# Fitting a nanobody to the helices of a nodulation protein

The surface this nanobody covers is helical, mixing acidic side chains with small alanines and aromatic rings. It belongs to a nodulation protein from the Rhizobium/Agrobacterium group, and the sequence may represent just one domain.

Target sequence: MSIVGRLISRFPHRELPIRRLLAQSAEFRAVCADYEEALAAMRHWQATNCDAKAKEYGAFASELEAEIVRMLDLSTEPKP

Starting nanobody: QVQLVESGGGLVQPGGSLRLSCAASGFDFSNYPLSWVRQAPGEGFEWVSSIFRLGRTIDGDSAKGRFTTSRDDAKNTLYLQMSNLQPEDTGVYYCATIAYSDDSFRITSWGQGTQVTVSS

Backbone model:
Amino acid sequence: MSIVGRLISRFPHRELPIRRLLAQSAEFRAVCADYEEALAAMRHWQATNCDAKAKEYGAFASELEAEIVRMLDLSTEPKP
Amino acid sequence: QVQLVESGGGLVQPGGSLRLSCAASGFDFSNYPLSWVRQAPGEGFEWVSSIFRLGRTIDGDSAKGRFTTSRDDAKNTLYLQMSNLQPEDTGVYYCATIAYSDDSFRITSWGQGTQVTVSS
Repeated sequence: MSIVGRLISRFPHRELPIRRLLAQSAEFRAVCADYEEALAAMRHWQATNCDAKAKEYGAFASELEAEIVRMLDLSTEPKP
Repeated sequence: QVQLVESGGGLVQPGGSLRLSCAASGFDFSNYPLSWVRQAPGEGFEWVSSIFRLGRTIDGDSAKGRFTTSRDDAKNTLYLQMSNLQPEDTGVYYCATIAYSDDSFRITSWGQGTQVTVSS
């Protein structure tokens, strides 16, 4: 499944802003790519029973997810 | 034809400092996380640190508080600033790209390494 498909699955009511930001924002693409790699690293360290490292990558993924949501919200809501 | 070329190693006394560089070519450097790994003689590989696309670093236990990893995407270069070096830091230091997939990972490219020797 493509990164675009994974993001739409995660945020199903945000398809248009996801596609727009992926097309027009290098920053959004970098945040999303780091998010996916942080999740993969977290799963790796969980599977090898290294809980401290898994928590560190999990916290990083949570920060990136919050940033993704913030960028999506800004792209869809009018601001003064 | 991915290339990673480490440099900056050498002989240093305990407590000393070194700055390692890794020159990268043959791929879009800014689109990848990068890592430092090391190997002492007769030992396995140890993860030193990783740096992500946006500059966030995740440090291994041996690096915390002593080593700083950075990247300069305009120069396609990864750096490791090492301080307070001790004899147990002796080894060959490699710049690496890694891939995570489905709760696994592998090192996809390595440089030739640069030797760091810490002895009194």

Numbering is sequential along each chain and follows no antibody scheme. All structures and changes in binding described here are computed predictions, unconfirmed by measurement.

At the start, the binder's CDR2 loop lies across target Asp34, Glu37, Tyr57 and Phe60. CDR1 also meets Glu37, while CDR3 reaches target Ala40, Ala41 and His44. Each variant is made from the best design so far and compared with it.

## L54T

What happens when threonine replaces Leu54 in CDR2?

The variant is a better predicted binder, and L54T is carried forward. Like leucine, threonine rests against target Ala30 and Val31 and makes a backbone hydrogen bond to Asp34. It adds packing and a further hydrogen bond with Asp34, so its pairing of methyl and hydroxyl groups seems to suit this partly polar spot. Elsewhere, binder Tyr100 gains a hydrogen bond to target Trp45, while binder Phe52 loses its packing against Glu37.

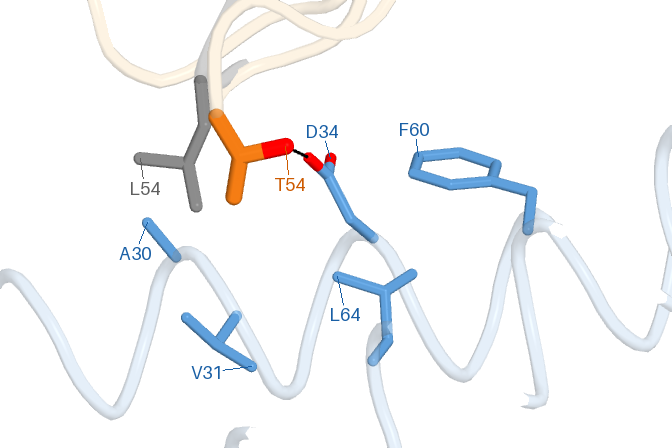
L54T beside target Ala30, Val31 and Asp34, with the old side chain in gray, the new one in orange and target residues in blue. Throughout, dashed lines are the polar contacts of just the one model drawn; some don't hold up in repeat predictions, and the text doesn't count them.

## F52Y and R56F

How does CDR2 respond to tyrosine at 52 and phenylalanine at 56?

Predicted binding is about the same, so neither is kept. Tyr52 preserves the old ring's contacts and adds a hydrogen bond to target Tyr57. Phe56 still lies against target Phe60 but lacks arginine's salt bridge to Glu63. Binder Ser104 also gains a backbone hydrogen bond to target His44. Gains and losses may cancel, though the replacements cannot be judged separately.

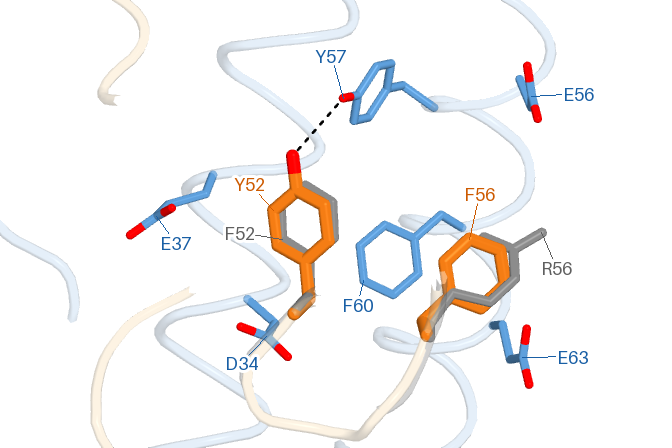
F52Y and R56F with target Asp34, Tyr57, Phe60 and Glu63.

## R56I

What if binder Arg56 alone becomes isoleucine?

This is a far poorer predicted binder, and arginine stays. Contact with target Phe60 survives, while the salt bridge to Glu63 goes. The previous variant lost that bridge without an overall penalty, so charge may be only part of the explanation. Short, branched isoleucine may cover Phe60 less well than arginine or a flat ring.

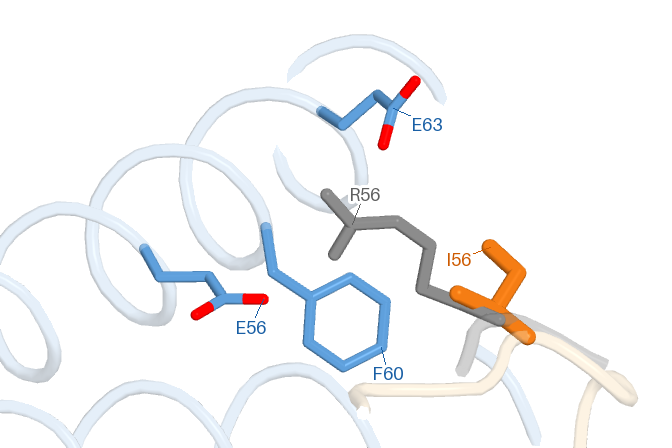
R56I near target Glu56, Phe60 and Glu63.

## Y100P and D102V

What comes of putting proline at 100 and valine at 102 in CDR3?

The result is a comparable predicted binder, and the pair is set aside. Tyr100 sits against target Ala40, Ala41 and His44 and hydrogen-bonds to Trp45, whereas proline only grazes Glu37. Position 102 is peripheral with either side chain. The contacts do not explain why losing the tyrosine costs so little.

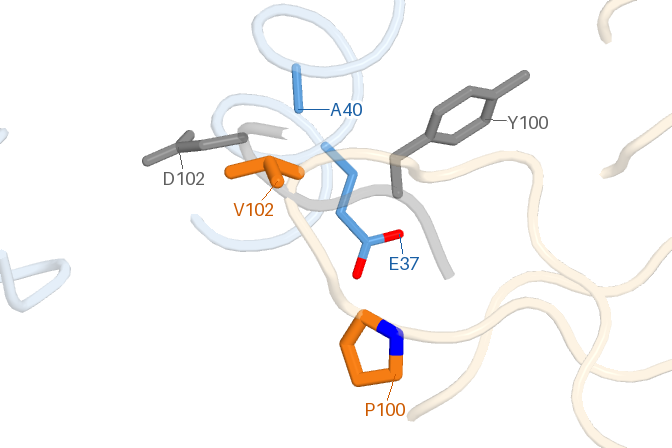
Y100P and D102V near target Glu37 and Ala40, with the old binder laid onto the new pose.

## R56Q and D59E

How do glutamine at 56 and glutamate at 59 fare in CDR2?

Together they make a far poorer predicted binder and are dropped. Beforehand, Arg56 engages target Phe60 and Glu63, while Asp59 only brushes target Glu56. The variant cannot be placed reliably on the target, so its contacts are unknown. Removing a positive charge near an acidic surface could hurt, but neither replacement can be singled out.

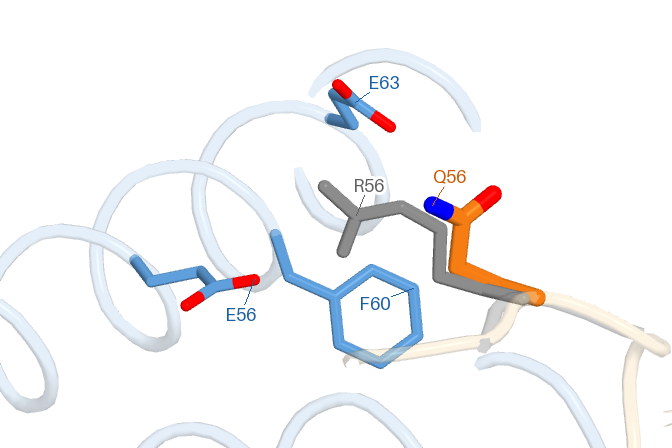
R56Q with target Glu56, Phe60 and Glu63.

## F52L

What does leucine do in place of binder Phe52?

It gives a far poorer predicted binder and is not kept. Phenylalanine lies against target Asp34, Tyr57 and Phe60. With leucine the nanobody sits differently, and residue 52 meets Asp34 and Glu37 but neither aromatic residue. This suggests that hydrophobicity alone is insufficient and that a ring helps set the orientation.

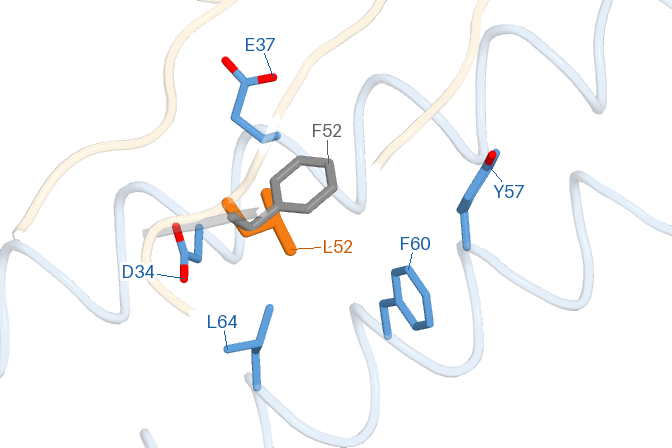
F52L among target Asp34, Glu37, Tyr57 and Phe60.

## F52W

And what does tryptophan do at the same position?

F52W is a better predicted binder and joins L54T in the best design so far. Tryptophan retains the contacts with target Asp34, Tyr57 and Phe60 and extends to Glu37 and Ala38. Its broader ring probably fills this stretch of surface more completely, outweighing the loss of packing between binder Trp47 and target Lys53.

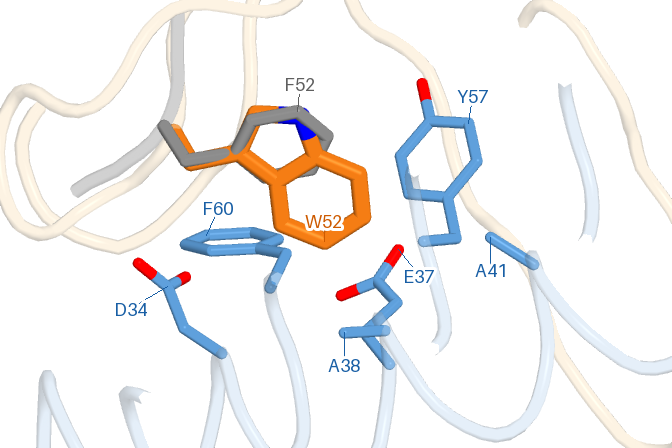
F52W among target Asp34, Glu37, Ala38, Tyr57 and Phe60.

## D102G

What follows when Asp102 in CDR3 is cut back to glycine?

The variant is a poorer predicted binder, so aspartate remains. Where aspartate only skims target Ala40, glycine makes a backbone hydrogen bond to Arg43. Binder Asp103 gains a backbone hydrogen bond to target His44 and binder Trp47 returns to target Lys53, although binder Pro33 loses its packing on Glu37. These mostly added contacts do not account for the decline.

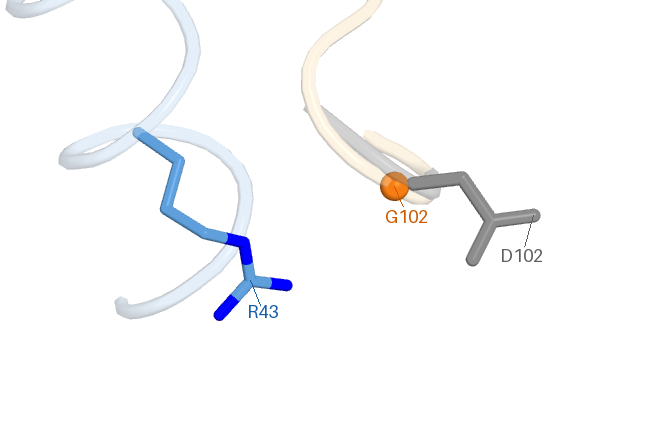
D102G beside target Arg43.

## F105V

How does the design fare with valine in place of Phe105 in CDR3?

It is neither a better nor a poorer predicted binder, and phenylalanine stays. Both side chains rest against target His44, suggesting that a smaller nonpolar group can serve here. Binder Pro33 loses its packing against target Glu37 without an evident net cost.

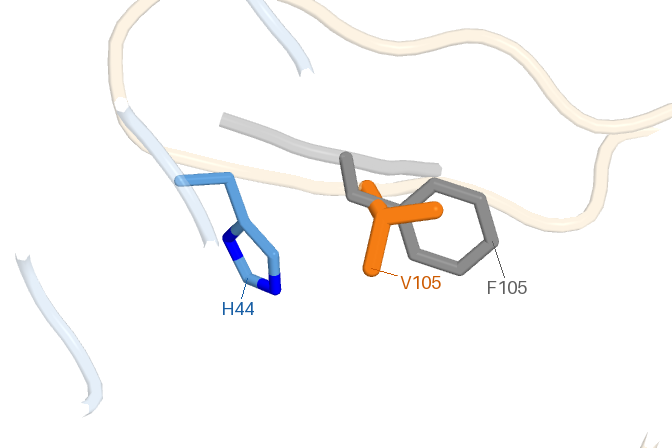
F105V beside target His44.

## A99S

What is the effect of turning Ala99 in CDR3 into serine?

A better predicted binder results, and A99S is carried forward. Residue 99 has only marginal contact with target Glu37 before and after. The new interactions come from binder Asp103, which forms a salt bridge with target Arg43 and a backbone hydrogen bond to His44. Serine may therefore act indirectly, by favoring a different loop shape.

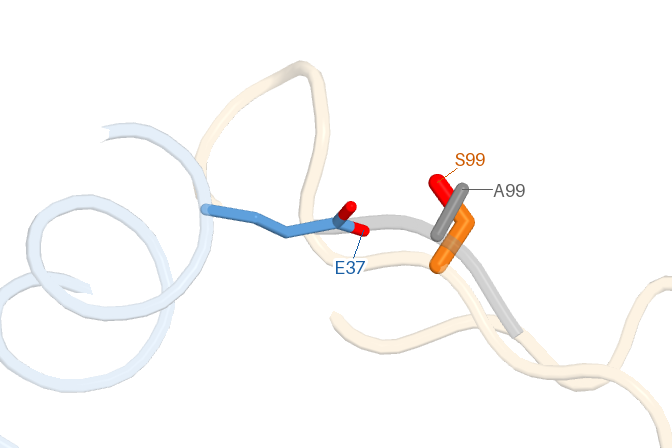
A99S near target Glu37.

## D102G alongside Ser99

How does D102G behave now that the binder carries Ser99?

This time it is an equivalent predicted binder, and it is not adopted. Neither aspartate nor glycine keeps a lasting contact with the target. Since the same replacement was unfavorable with Ala99, its effect appears to depend on the rest of the loop.

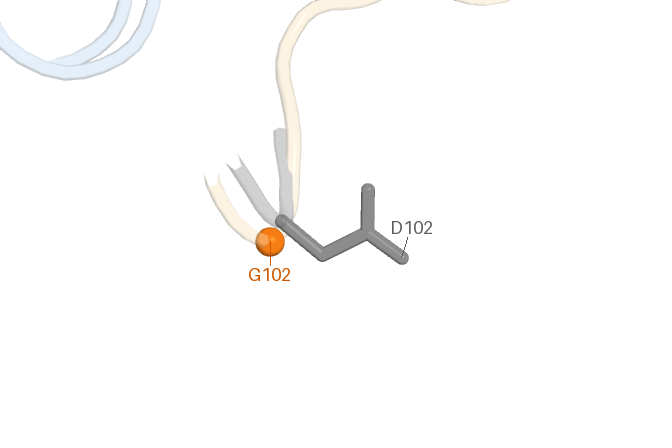
D102G, with no target residue close enough to be drawn.

## L34A

What happens when Leu34 in CDR1 shrinks to alanine?

Predicted binding is essentially unchanged, and leucine is retained. Neither side chain consistently reaches the target, which probably explains the indifference to size.

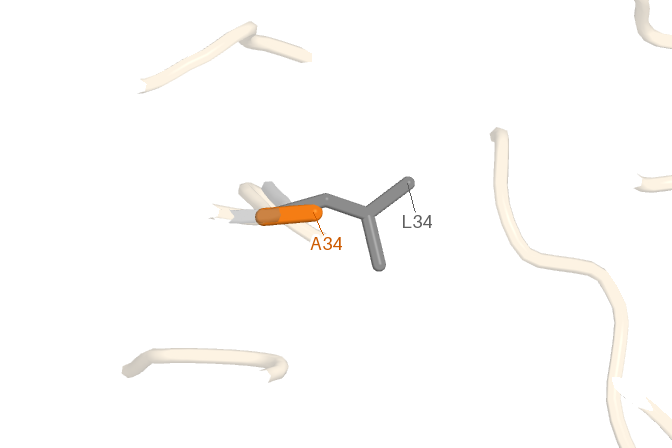
L34A, with no target residue near enough to appear.

## P33I and S104D

What do isoleucine at 33 in CDR1 and aspartate at 104 in CDR3 do together?

They yield a better predicted binder, and both are kept. Ile33 packs against target Glu37, which proline only grazes, while residue 104 remains at the fringe of target His44. Binder Ser99 gains a hydrogen bond to Glu37 as binder Tyr100 loses its packing there. A closer fit around Glu37 is a plausible cause, but neither replacement is tested alone.

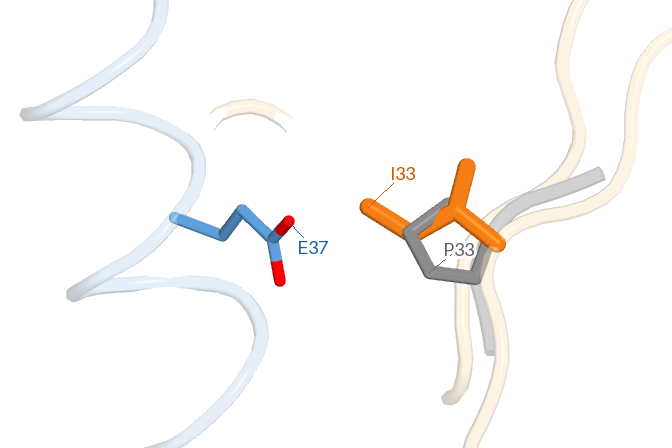
P33I beside target Glu37.

## W52K and R53N

What if CDR2 takes lysine at 52 and asparagine at 53?

The variant is a far poorer predicted binder and is discarded. It removes the tryptophan that spans target Asp34, Glu37, Ala38, Tyr57 and Phe60. It also removes the arginine that covers target Ala30 and Ala33 and forms salt bridges with Asp34 and Glu37. No dependable bound arrangement emerges, and either loss, or both, could be responsible.

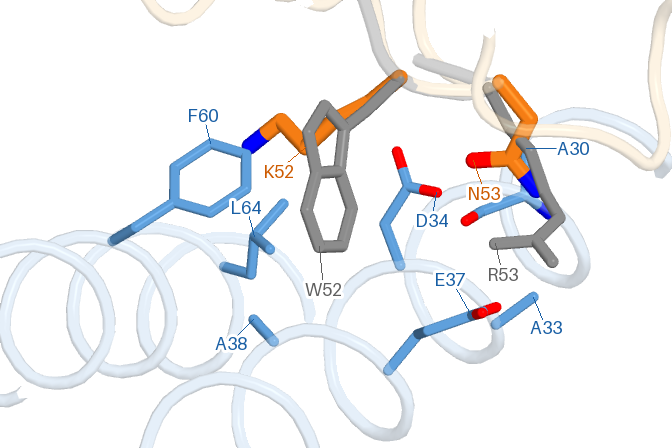
W52K and R53N laid onto the earlier design's pose, near target Ala30, Asp34, Glu37 and Phe60.

## Y100F

What changes when binder Tyr100 gives up its hydroxyl to become phenylalanine?

The two designs are similar predicted binders, so tyrosine stays. Phenylalanine keeps the packing against target Ala40, Ala41, His44 and Trp45 and the backbone hydrogen bond to Glu37. The hydroxyl's bonds to target Trp45 and Tyr57 disappear. They seem to add little, perhaps because they merely replace bonds to water.

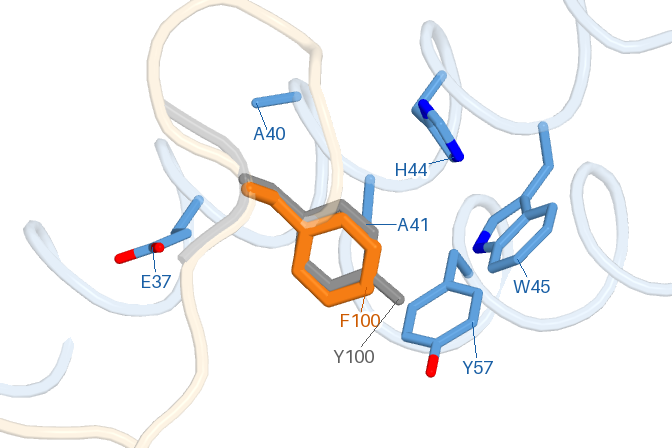
Y100F among target Glu37, Ala40, Ala41, His44, Trp45 and Tyr57.

## I98K

How does lysine fare in place of Ile98 in CDR3?

It makes a far poorer predicted binder and is rejected. Isoleucine hardly meets target Glu37, and lysine finds no stable partner on the target. The damage appears elsewhere: binder Ser99 and Tyr100 lose their hydrogen bonds to Glu37, and binder Arg56 comes away from target Leu64. Ile98 may support the loop from within, a role poorly suited to a charged side chain.

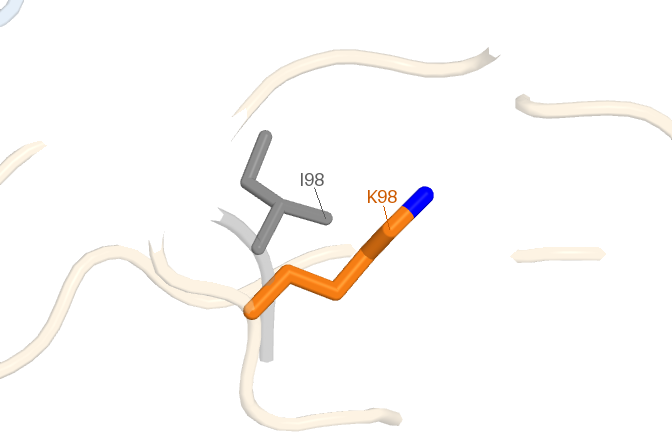
I98K, with no target residue within drawing range.

## S101R and F105R

What results from arginines at CDR3 positions 101 and 105?

This variant is a poorer predicted binder, and neither is carried forward. Unlike serine, which only brushes target Glu37, Arg101 lies against His44 and makes a backbone hydrogen bond to Trp45. Arg105, however, gives up phenylalanine's packing and backbone hydrogen bond with His44. Binder Ser99 and Tyr100 also lose their bonds to Glu37, and Tyr100 leaves His44. The new contacts apparently fail to offset this rearrangement.

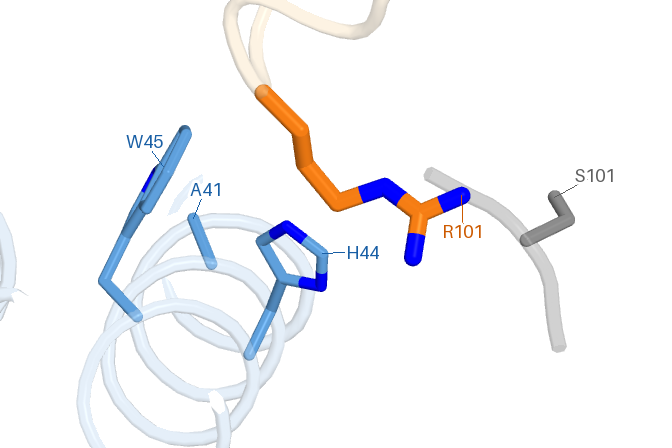
S101R near target Ala41, His44 and Trp45, with the old binder laid onto the new pose.

## F105D

What happens when binder Phe105 alone becomes aspartate?

The outcome is a poorer predicted binder, so phenylalanine remains. Aspartate loses hold of target His44. Binder Ser99 and Tyr100 lose their hydrogen bonds to target Glu37, and Tyr100 also loses its bond to Trp45. Valine was tolerated earlier, whereas both variants with a charge here decline, suggesting that nonpolar contact with His44 helps seat CDR3.

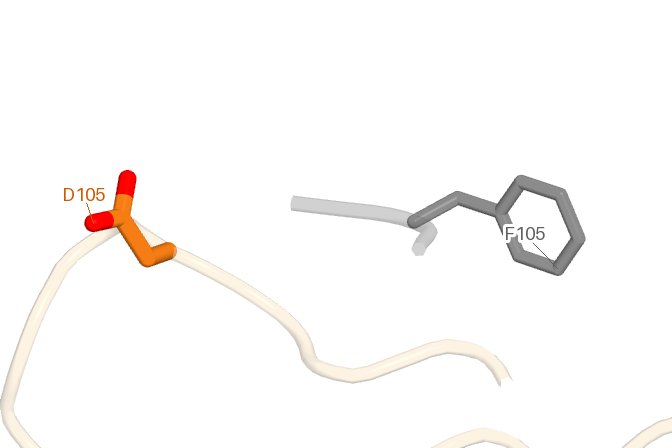
F105D with the old binder laid onto the new pose and no target residue close enough to be drawn.

## The resulting design

The best design overall carries P33I, F52W, L54T, A99S and S104D. It is a far better predicted binder than the starting nanobody, and its interface is modelled with confidence.

Final sequence: QVQLVESGGGLVQPGGSLRLSCAASGFDFSNYILSWVRQAPGEGFEWVSSIWRTGRTIDGDSAKGRFTTSRDDAKNTLYLQMSNLQPEDTGVYYCATISYSDDDFRITSWGQGTQVTVSS

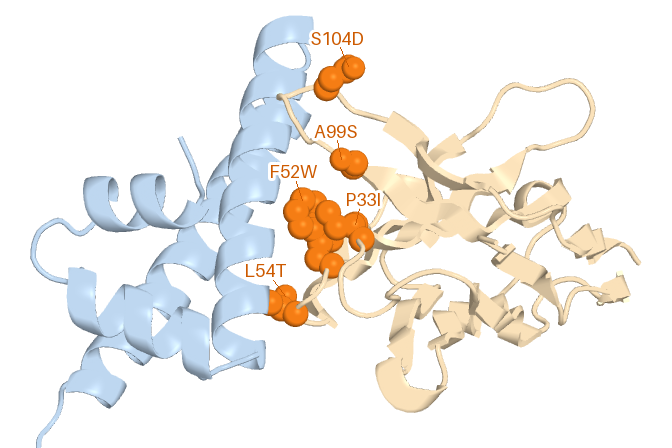
The whole final complex, with the target in pale blue, the binder in pale orange and side chains that differ from the start as orange spheres.

## What does this target want from a binder?

In CDR2, the predictions favor a broad aromatic ring at 52, reaching from target Asp34 to Tyr57 and Phe60, and a small hydrogen-bonding threonine at 54. Binder Arg53 supplies positive charge for target Asp34 and Glu37, while binder Arg56 and Ile58 cover Phe60.

Around target Glu37, they favor binder Ser99 and Ile33, the latter tested only together with Asp104. Farther along, the best design offers an aromatic ring at 100, an aspartate at 103 facing target Arg43, and a nonpolar side chain at 105 against target His44. Position 100 appears tolerant despite its extensive contacts.

The predictions argue against leucine at 52, isoleucine at 56, lysine at 98 and a charge at 105, as well as the pairs W52K with R53N and R56Q with D59E. They also favor care with residues such as binder Ile98, which scarcely touch the target but may position those that do.